# Tuning an antibody Fv against an anti-sigma factor antagonist

The target was an anti-sigma factor antagonist from Actinoplanes, possibly a single domain of it: MSFLHEYEGRYPQDDLAPLVMAVRDVDAVVALAGEIDMDNAAQVRQFLDGVLQREQPRNLVIDMGEVTFLGSAGIHALLHCHTNADRLGSRLEIQHIRPQIQQVLEICGVTDMFHVSV

The starting Fv, numbered sequentially along each chain, was: VH: EVQLVESGGGLVQPGGSLRLSCVASGLTFSGYVASWVRQAPGKGLEWVSAISGSSGSTYYSDSVKGRFTISRDSSMNTLYLQMDSLRVEDTAVYFCARDGLTYDDDSGYTPGWFVYWGQGTLVTVSS VL: QSVVTQPPSVSAAPGQKVTISCSGGSFGSNILFLSWYQQLPGTAPKLLIYDVSKRPSGIPDRFSGSKSGTSATLDITGLQTGDEADYYCGTIDTSNTSMVFGGGTKLTVL

Co-folded model of the target and the binder:
């Protein structure tokens, strides 16, 4: 059973008072760890939805370096996150994904929807 | 309007080589997972190989690994299968297939692999 | 490594229901995105069901899919003589990073 970690990232406060205009160039970073399958995929989805809604980041970065397994329910949670991010104008990026998991995403045909980086 | 058309099949001796082609019209191979799937006479479907859309990484079944090479040419919208060191058990109809993402209101995009199929080209390996 | 297994044949009369099983490893772990394909005699396969239970546009709802434990099933109700075909389950096997088909099930409509 994997457990979701609280992300670290804050909006900077408005620097343009009394003209209130915030330029948000803030990443939200979420680290996922362990095995993601049907037992916890709903929790992963709900957590990522919450980050997107509350923070409305320019980039949502998902660090998957400690994810050791990703089942179909986990892939669905990430696809849902991509759809929500796209709708909200956020870019979704996956970092540090292990080679075995990256190969699964590639053969499933979903890699282009996730911006996978080092 | 959507078509995948395979060609290059034929009769070849054991140890020989063939190159299969699959030309797409009405859809593109670029950005999608494309596969070769074969079916020996009177037998079931067997996945042979796939090439990923984003990275161009290639994947092979154990039965063909080291002997077959999948590739594609985006400018010609064509998928290839180079088959070397052919064996009698490679005798089959070879289908070209491409994946797709399907959309559904509840879950969003979902992979649907082998969404599009060609009609196949026959490879016969016989001494 | 995980392999999926299908019965070699099933049969039923027109108007009846058949169930075709696809058995193998733990669905949702090493076996991903299970799909069903129909192959009419002398033709290429056609996608019937993707991701266990979802129907592509144009597939009638008398075709349905489900899973339980280590088994997935394709149900065909209201059988018609035109349903006489071979049916394959297919999946992605993460243990080998490969695509895998079951052995196929021949449906005869009597």
């Amino acid at each position: 059973m994997s457990f979701l970690h609280e992300y670290e990232g804050r909006y900077p406060q408005d620097d343009l008072a009394p003209l209130v205009m915030a330029v948000r160039d803030v990443d939200a970073v979420v680290a996922l760890a362990g095995e993601i399958d049907m037992d916890n995929a709903a929790q992963v989805r709900q957590f990522l939805d919450g980050v997107l809604q509350r923070e409305q980041p320019r980039n949502l970065v998902i660090d998957m370096g400690e994810v050791t397994f990703l089942g179909s329910a986990g892939i669905h949670a990430l696809l849902h996150c991509h759809t929500n991010a796209d709708r909200l104008g956020s870019r979704l990026e996956i970092q540090h994904i292990r080679p075995q998991i990256q190969q699964v995403l590639e053969i499933c045909g979903v890699t282009d929807m996730f911006h996978v980086s080092v | 309007e959507v078509q995948l058309v395979e060609s290059g099949g034929g009769l070849v001796q054991p140890g020989g080589s063939l190159r299969l082609s699959c030309v797409a019209s009405g859809l593109t191979f670029s950005g999608y997972v494309a596969s070769w799937v074969r079916q020996a006479p009177g037998k079931g479907l067997e996945w042979v190989s796939a090439i990923s859309g984003s990275s161009g990484s290639t994947y092979y079944s154990d039965s063909v690994k080291g002997r077959f090479t999948i590739s594609r040419d985006s400018s010609m919208n064509t998928l290839y299968l180079q088959m070397d060191s052919l064996r009698v058990e490679d005798t089959a109809v070879y289908f070209c297939a491409r994946d797709g993402l399907t959309y559904d209101d509840d879950s969003g995009y979902t992979p649907g692999w082998f969404v599009y199929w060609g009609q196949g080209t026959l490879v016969t390996v016989s001494s | 490594q995980s392999v999926v297994t299908q019965p070699p044949s099933v049969s039923a009369a027109p108007g009846q229901k058949v169930t075709i099983s696809c058995s193998g490893g733990s669905f949702g772990s090493n076996i991903l995105f299970l799909s069903w394909y129909q192959q009419l005699p002398g033709t290429a396969p056609k996608l019937l069901i993707y991701d266990v239970s979802k129907r592509p546009s144009g597939i009638p709802d008398r075709f349905s899919g489900s899973k339980s434990g280590t088994s997935a099933t394709l149900d065909i109700t209201g059988l018609q003589t035109g349903d006489e075909a071979d049916y394959y389950c297919g999946t992605i096997d993460t243990s080998n990073t490969s695509m895998v088909f079951g052995g196929g099930t021949k449906l005869t409509v009597l």

Every structure and binding outcome here was computed, with no experimental measurement behind it.

## Light CDR3 and the heavy loops

The first trial made light T94S, at a threonine that rested against target Val104. When it was introduced into the starting design, predicted binding was greatly weakened. The variant could not be placed reliably on the target, so contacts offered no explanation. The starting design remained the template, the best design so far and the basis for the next trial.

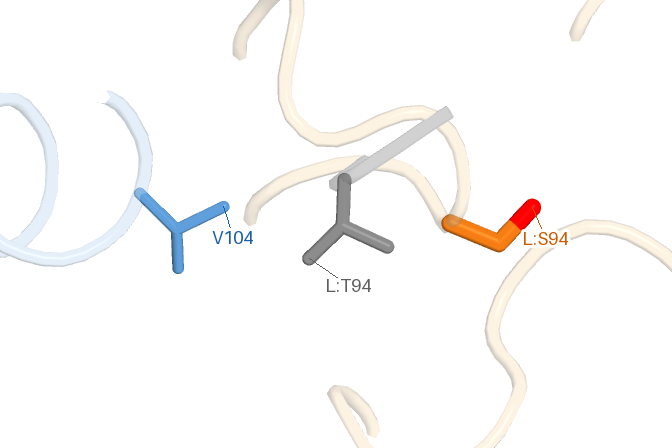
Light T94S near target Val104, with the variant laid onto the earlier pose (old side chain gray, new one orange, target residues blue). Only one of the repeated predictions is pictured each time, with dashes for its possible hydrogen bonds; the discussion ignores those that don't recur across predictions.

Heavy Y59N replaced a tyrosine that lay against target Gln103 and Ile107 and hydrogen-bonded to Glu106. The computed verdict was steady binding, and the template stayed. Asn59 kept only the Ile107 contact, but a new hydrogen bond from heavy Tyr103 to target Arg87 may have compensated.

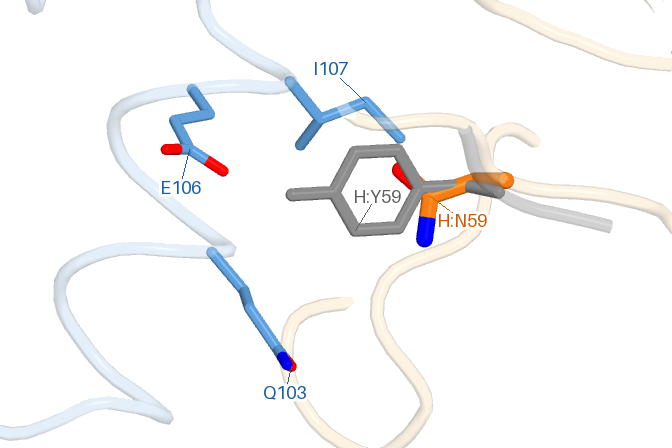
Heavy Y59N with target Gln103, Glu106 and Ile107.

Heavy S54A/Y109L changed a serine hydrogen-bonded to target Asp112 and a tyrosine touching target Met113. In silico, affinity declined relative to the template, and the pair was dropped. Ala54, lacking a hydroxyl, sat against target Thr111 instead, while Leu109 only grazed Met113 and nearby residues. Either loss could have been responsible.

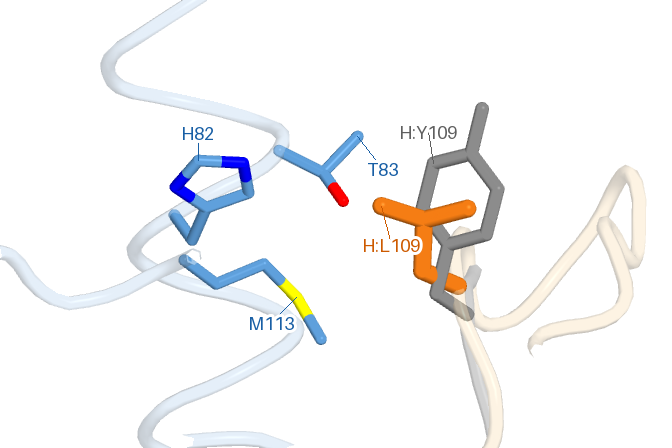
Heavy Y109L with target His82, Thr83 and Met113.

Light T97I altered a threonine touching target Gln103. Carrying it, the Fv was predicted to attach more firmly, and it became the template. Ile97 also reached target Ile107, and backbone hydrogen bonds appeared from heavy Ser54 to target Asp112 and from light Thr94 to target Gln100. Trading a hydroxyl for a larger hydrocarbon branch probably suited this partly nonpolar helix face.

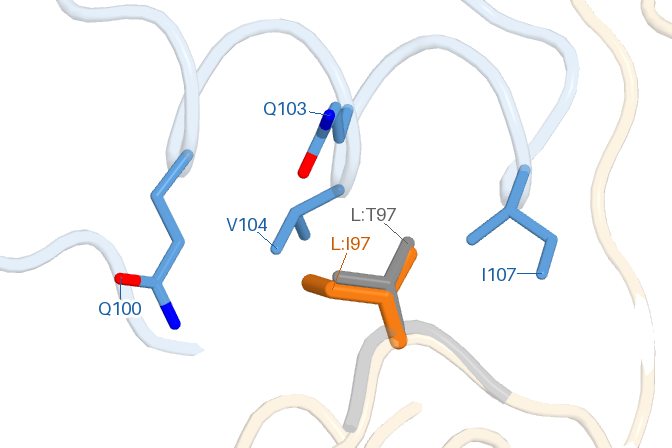
Light T97I with target Gln100, Gln103, Val104 and Ile107.

Heavy Y59F removed the hydroxyl from the tyrosine that hydrogen-bonded to target Glu106. When it entered the template, modelled binding was essentially unchanged, and it was not kept. The ring still covered target Gln103, Glu106 and Ile107, although the Glu106 bond vanished, as did light Thr94's bond to target Gln100. The hydroxyl seemed dispensable.

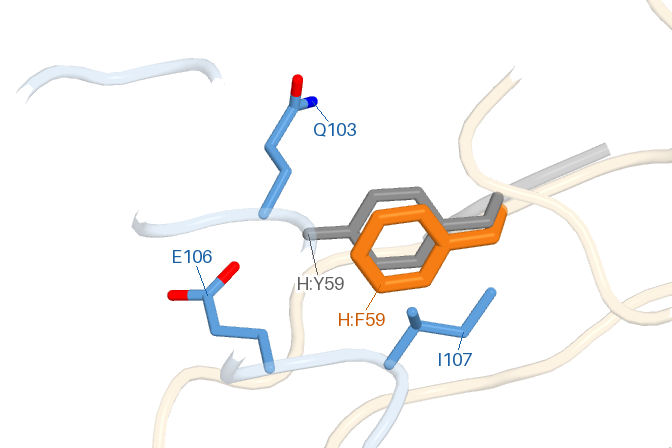
Heavy Y59F with target Gln103, Glu106 and Ile107.

Heavy Y109N put a small amide in place of the ring touching target Met113. The predicted verdict was no real change, so the template stood. Asn109 still met Met113, and heavy Ser107 gained a hydrogen bond to target His76. In this background, the contact apparently did not require a ring.

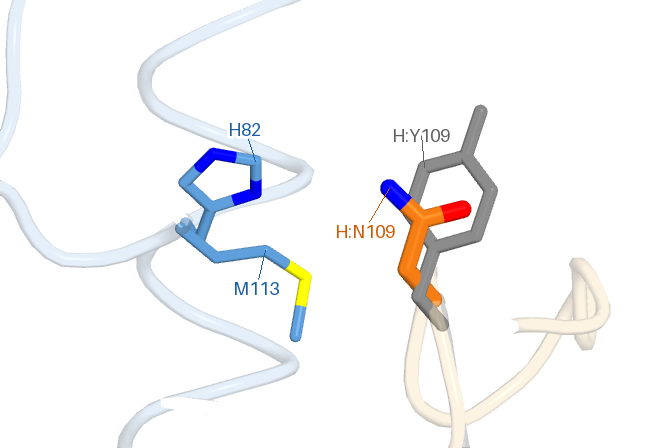
Heavy Y109N with target His82 and Met113.

The next trial combined heavy G112L/light T94S. The glycine had no lasting target contact, while the threonine touched target Val104 and bonded through its backbone to Gln100. Computed affinity improved over the template, and both mutations were carried forward.

Ser94 kept the threonine's contacts, and Leu112 stayed off the target. Elsewhere, heavy Tyr103 settled against target Thr83, the backbone of heavy Tyr109 bonded to that same residue, and heavy Trp113 bonded to the backbone of target Cys108. Replacing a flexible glycine may have reshaped heavy CDR3, but G112L was never tried alone. T94S had fared badly by itself in the starting design, so its effect probably depended on its surroundings.

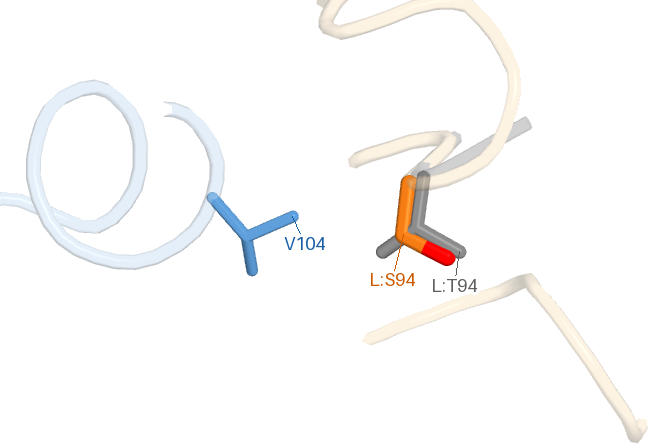
Light T94S with target Val104.

Heavy Y59N/light I97Q changed two residues that both touched target Gln103 and Ile107, with the tyrosine also bonding to Glu106. With this pair, the Fv was expected to attach far less firmly, and the template was retained. Asn59 touched only Ile107, while Gln97 left it for Val104. Since Y59N had been tolerated earlier, the likely cause was the polar glutamine, or the combined loss of nonpolar cover around Ile107.

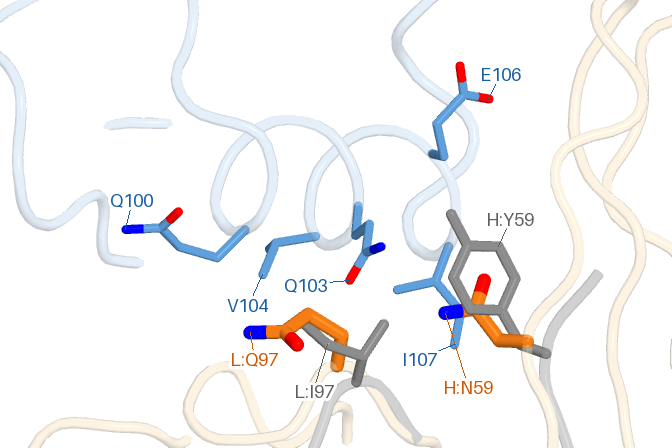
Light I97Q and heavy Y59N with target Gln100, Gln103, Val104, Glu106 and Ile107.

Light I97V shortened the isoleucine lying on target Gln103 and Ile107. Its introduction left predicted binding about the same, and isoleucine stayed. Val97 touched both residues plus Val104, while heavy CDR3 exchanged some contacts and light Ile92 lost target Ile107. A branched, nonpolar side chain seemed to matter more here than its exact length.

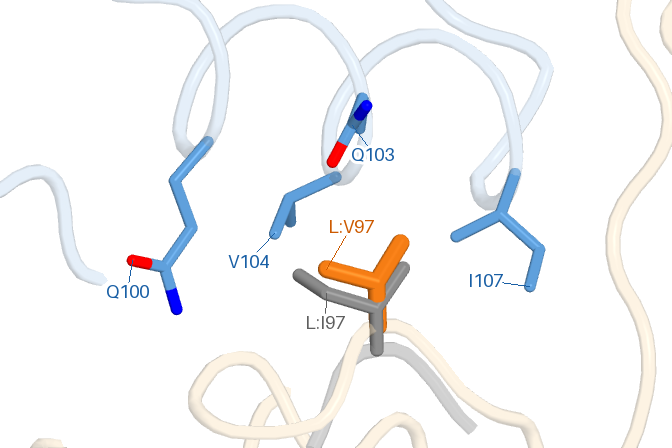
Light I97V with target Gln100, Gln103, Val104 and Ile107.

## Heavy CDR2 and CDR3

Heavy S55L replaced a serine hydrogen-bonded to target Glu106. The modelled verdict was steady binding, and the mutation was set aside. Leu55 leaned on Glu106 instead of bonding to it. The glutamate had other partners in heavy Ser57 and Tyr59, which may have made the loss affordable.

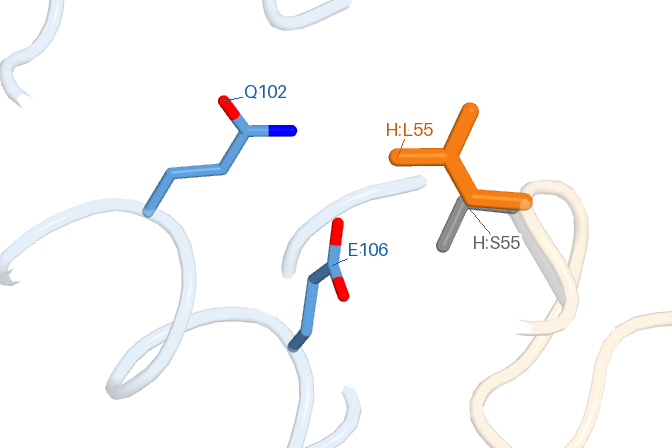
Heavy S55L with target Gln102 and Glu106.

Heavy W113L removed a tryptophan that touched target Cys108 and hydrogen-bonded to its backbone. In silico, affinity improved, and this variant became the template. Leu113 made no consistent target contact, but light Leu32 now reached target Ile75 and Cys108, and light Asn30 met target Phe69. The backbone bonds from heavy Ser54 and Tyr109 disappeared. Removing the bulky ring may have let the light chain sit closer, outweighing the lost bonds.

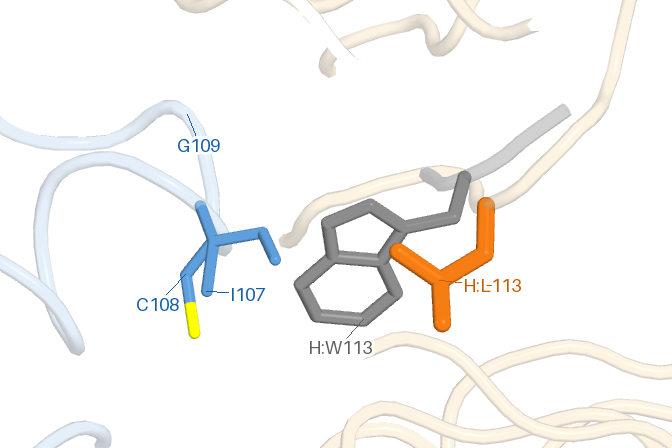
Heavy W113L with target Ile107, Cys108 and Gly109.

Heavy Y109M changed the tyrosine that now lay against target His82 and Met113. Carrying it, the Fv was predicted to hold far less firmly, and it was discarded. Met109 found no stable contact, the pose shifted, and light Leu32 lost target Ile75 and Cys108. Reaching Met113 may have been what counted, since asparagine had preserved that contact in an earlier template, whereas leucine had barely done so.

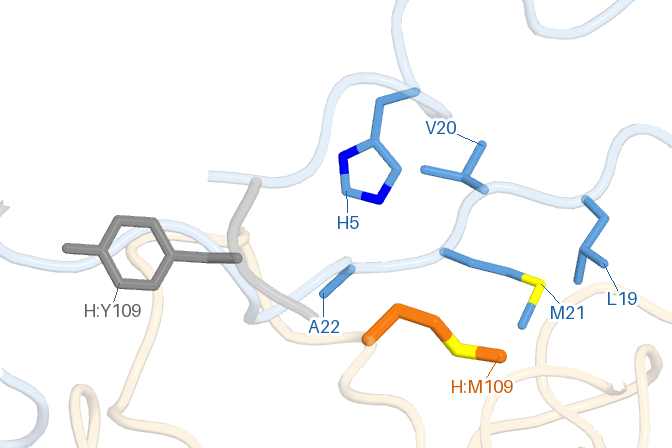
Heavy Y109M, with the old binder laid onto the new pose, near target His5, Leu19, Val20, Met21 and Ala22.

## Around target Cys108 and Glu106

Light L32F enlarged a leucine touching target Ser72, Ile75 and Cys108. When it was placed in the template, computed binding was essentially unchanged, and leucine remained. Phe32 added target Gly71 and Val104, while heavy Ser54 lost its hydrogen bond to target Asp112. The gain and loss may have cancelled.

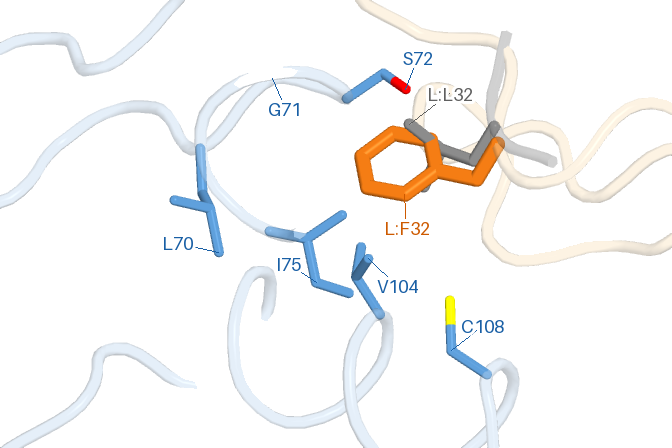
Light L32F with target Leu70, Gly71, Ser72, Ile75, Val104 and Cys108.

Light I92G deleted a side chain resting on target Ile107 and Cys108. The predicted verdict was worse binding, so the template stood. Gly92 lost hold of the target, although heavy Trp47 now touched Ile107. Glycine probably left a gap over this nonpolar patch and may have loosened the loop.

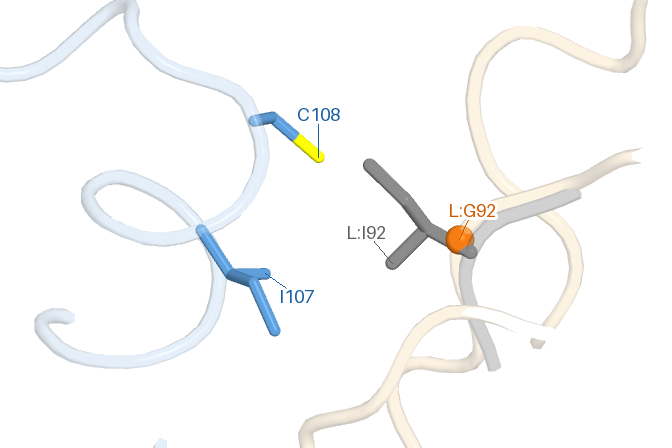
Light I92G with target Ile107 and Cys108.

Heavy S57M replaced another serine hydrogen-bonded to target Glu106. Modelled affinity was on par with the template, which was kept. Met57 lay against Glu106, and heavy Ser52 gained a bond to the glutamate as heavy Tyr59 lost its own. This polar network appeared able to swap partners.

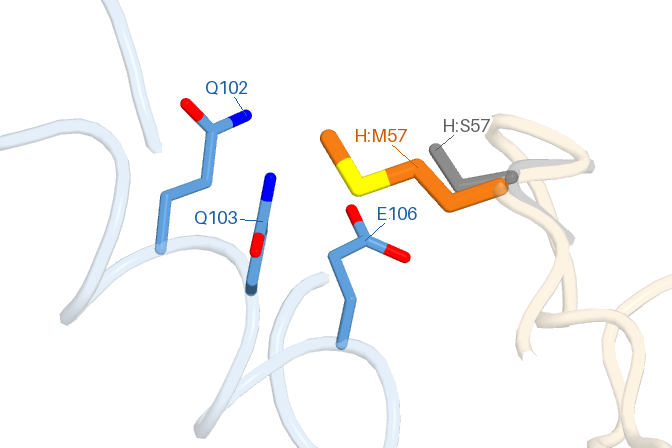
Heavy S57M with target Gln102, Gln103 and Glu106.

Heavy G31Y/light I92Y changed a glycine that just brushed target Asp112 and the isoleucine on target Ile107 and Cys108. With both, the Fv was expected to attach less firmly, and neither was retained. Each tyrosine kept its predecessor's contacts, and others were gained elsewhere, so contacts did not explain the decline. Either ring could have fitted poorly.

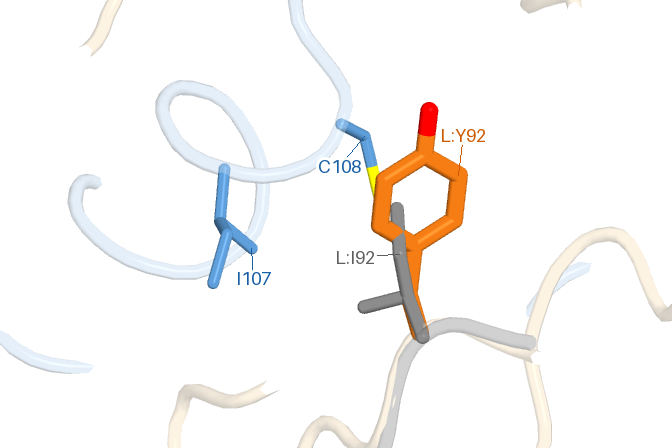
Light I92Y with target Ile107 and Cys108.

Heavy S55A took away the hydroxyl that bonded to target Glu106. Introducing it left predicted binding essentially unchanged, and the template stayed. Ala55 scarcely reached Glu106, while heavy Ser54 regained its backbone bond to target Asp112. As with leucine here, the serine's bond seemed expendable.

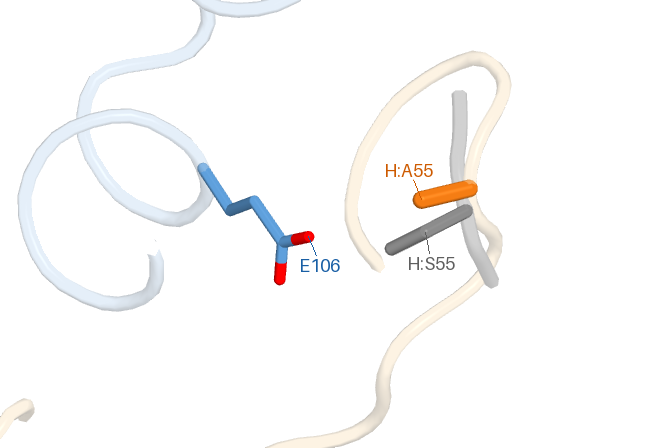
Heavy S55A with target Glu106.

## The whole interface

The best design carried heavy G112L/W113L and light T94S/T97I. It was predicted to bind far better than the start, with a confidently modelled interface.

Its sequence was: VH: EVQLVESGGGLVQPGGSLRLSCVASGLTFSGYVASWVRQAPGKGLEWVSAISGSSGSTYYSDSVKGRFTISRDSSMNTLYLQMDSLRVEDTAVYFCARDGLTYDDDSGYTPLLFVYWGQGTLVTVSS VL: QSVVTQPPSVSAAPGQKVTISCSGGSFGSNILFLSWYQQLPGTAPKLLIYDVSKRPSGIPDRFSGSKSGTSATLDITGLQTGDEADYYCGTIDSSNISMVFGGGTKLTVL

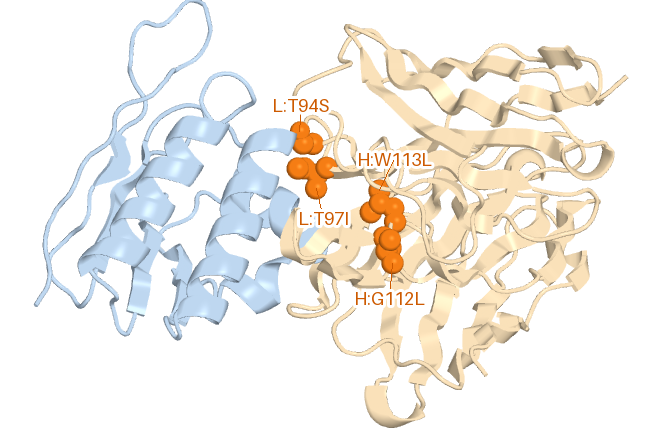
The final complex, with the target pale blue, the binder pale orange and side chains differing from the start as orange spheres.

The predictions favored nonpolar cover over target Val104, Ile107, Cys108 and Ile75. Light Leu32, Phe33, Ile92, Ile97 and Met99 supplied much of it. Light position 97 did best with isoleucine or valine, 92 with isoleucine, and 32 accepted leucine or phenylalanine. Heavy position 109 needed a side chain that stayed on target Met113, as tyrosine did. Leucines at heavy 112 and 113 belonged to the best design without steadily touching the target, though the first arrived together with light Ser94.

Around target Glu106, heavy positions 55, 57 and 59 could each give up a hydrogen bond at little predicted cost. The changes to avoid were glycine at light 92, methionine at heavy 109, and light T94S alone in the starting design. The predictions also disfavored polar amides at heavy 59 and light 97 together, and the pairs heavy S54A/Y109L and heavy G31Y/light I92Y.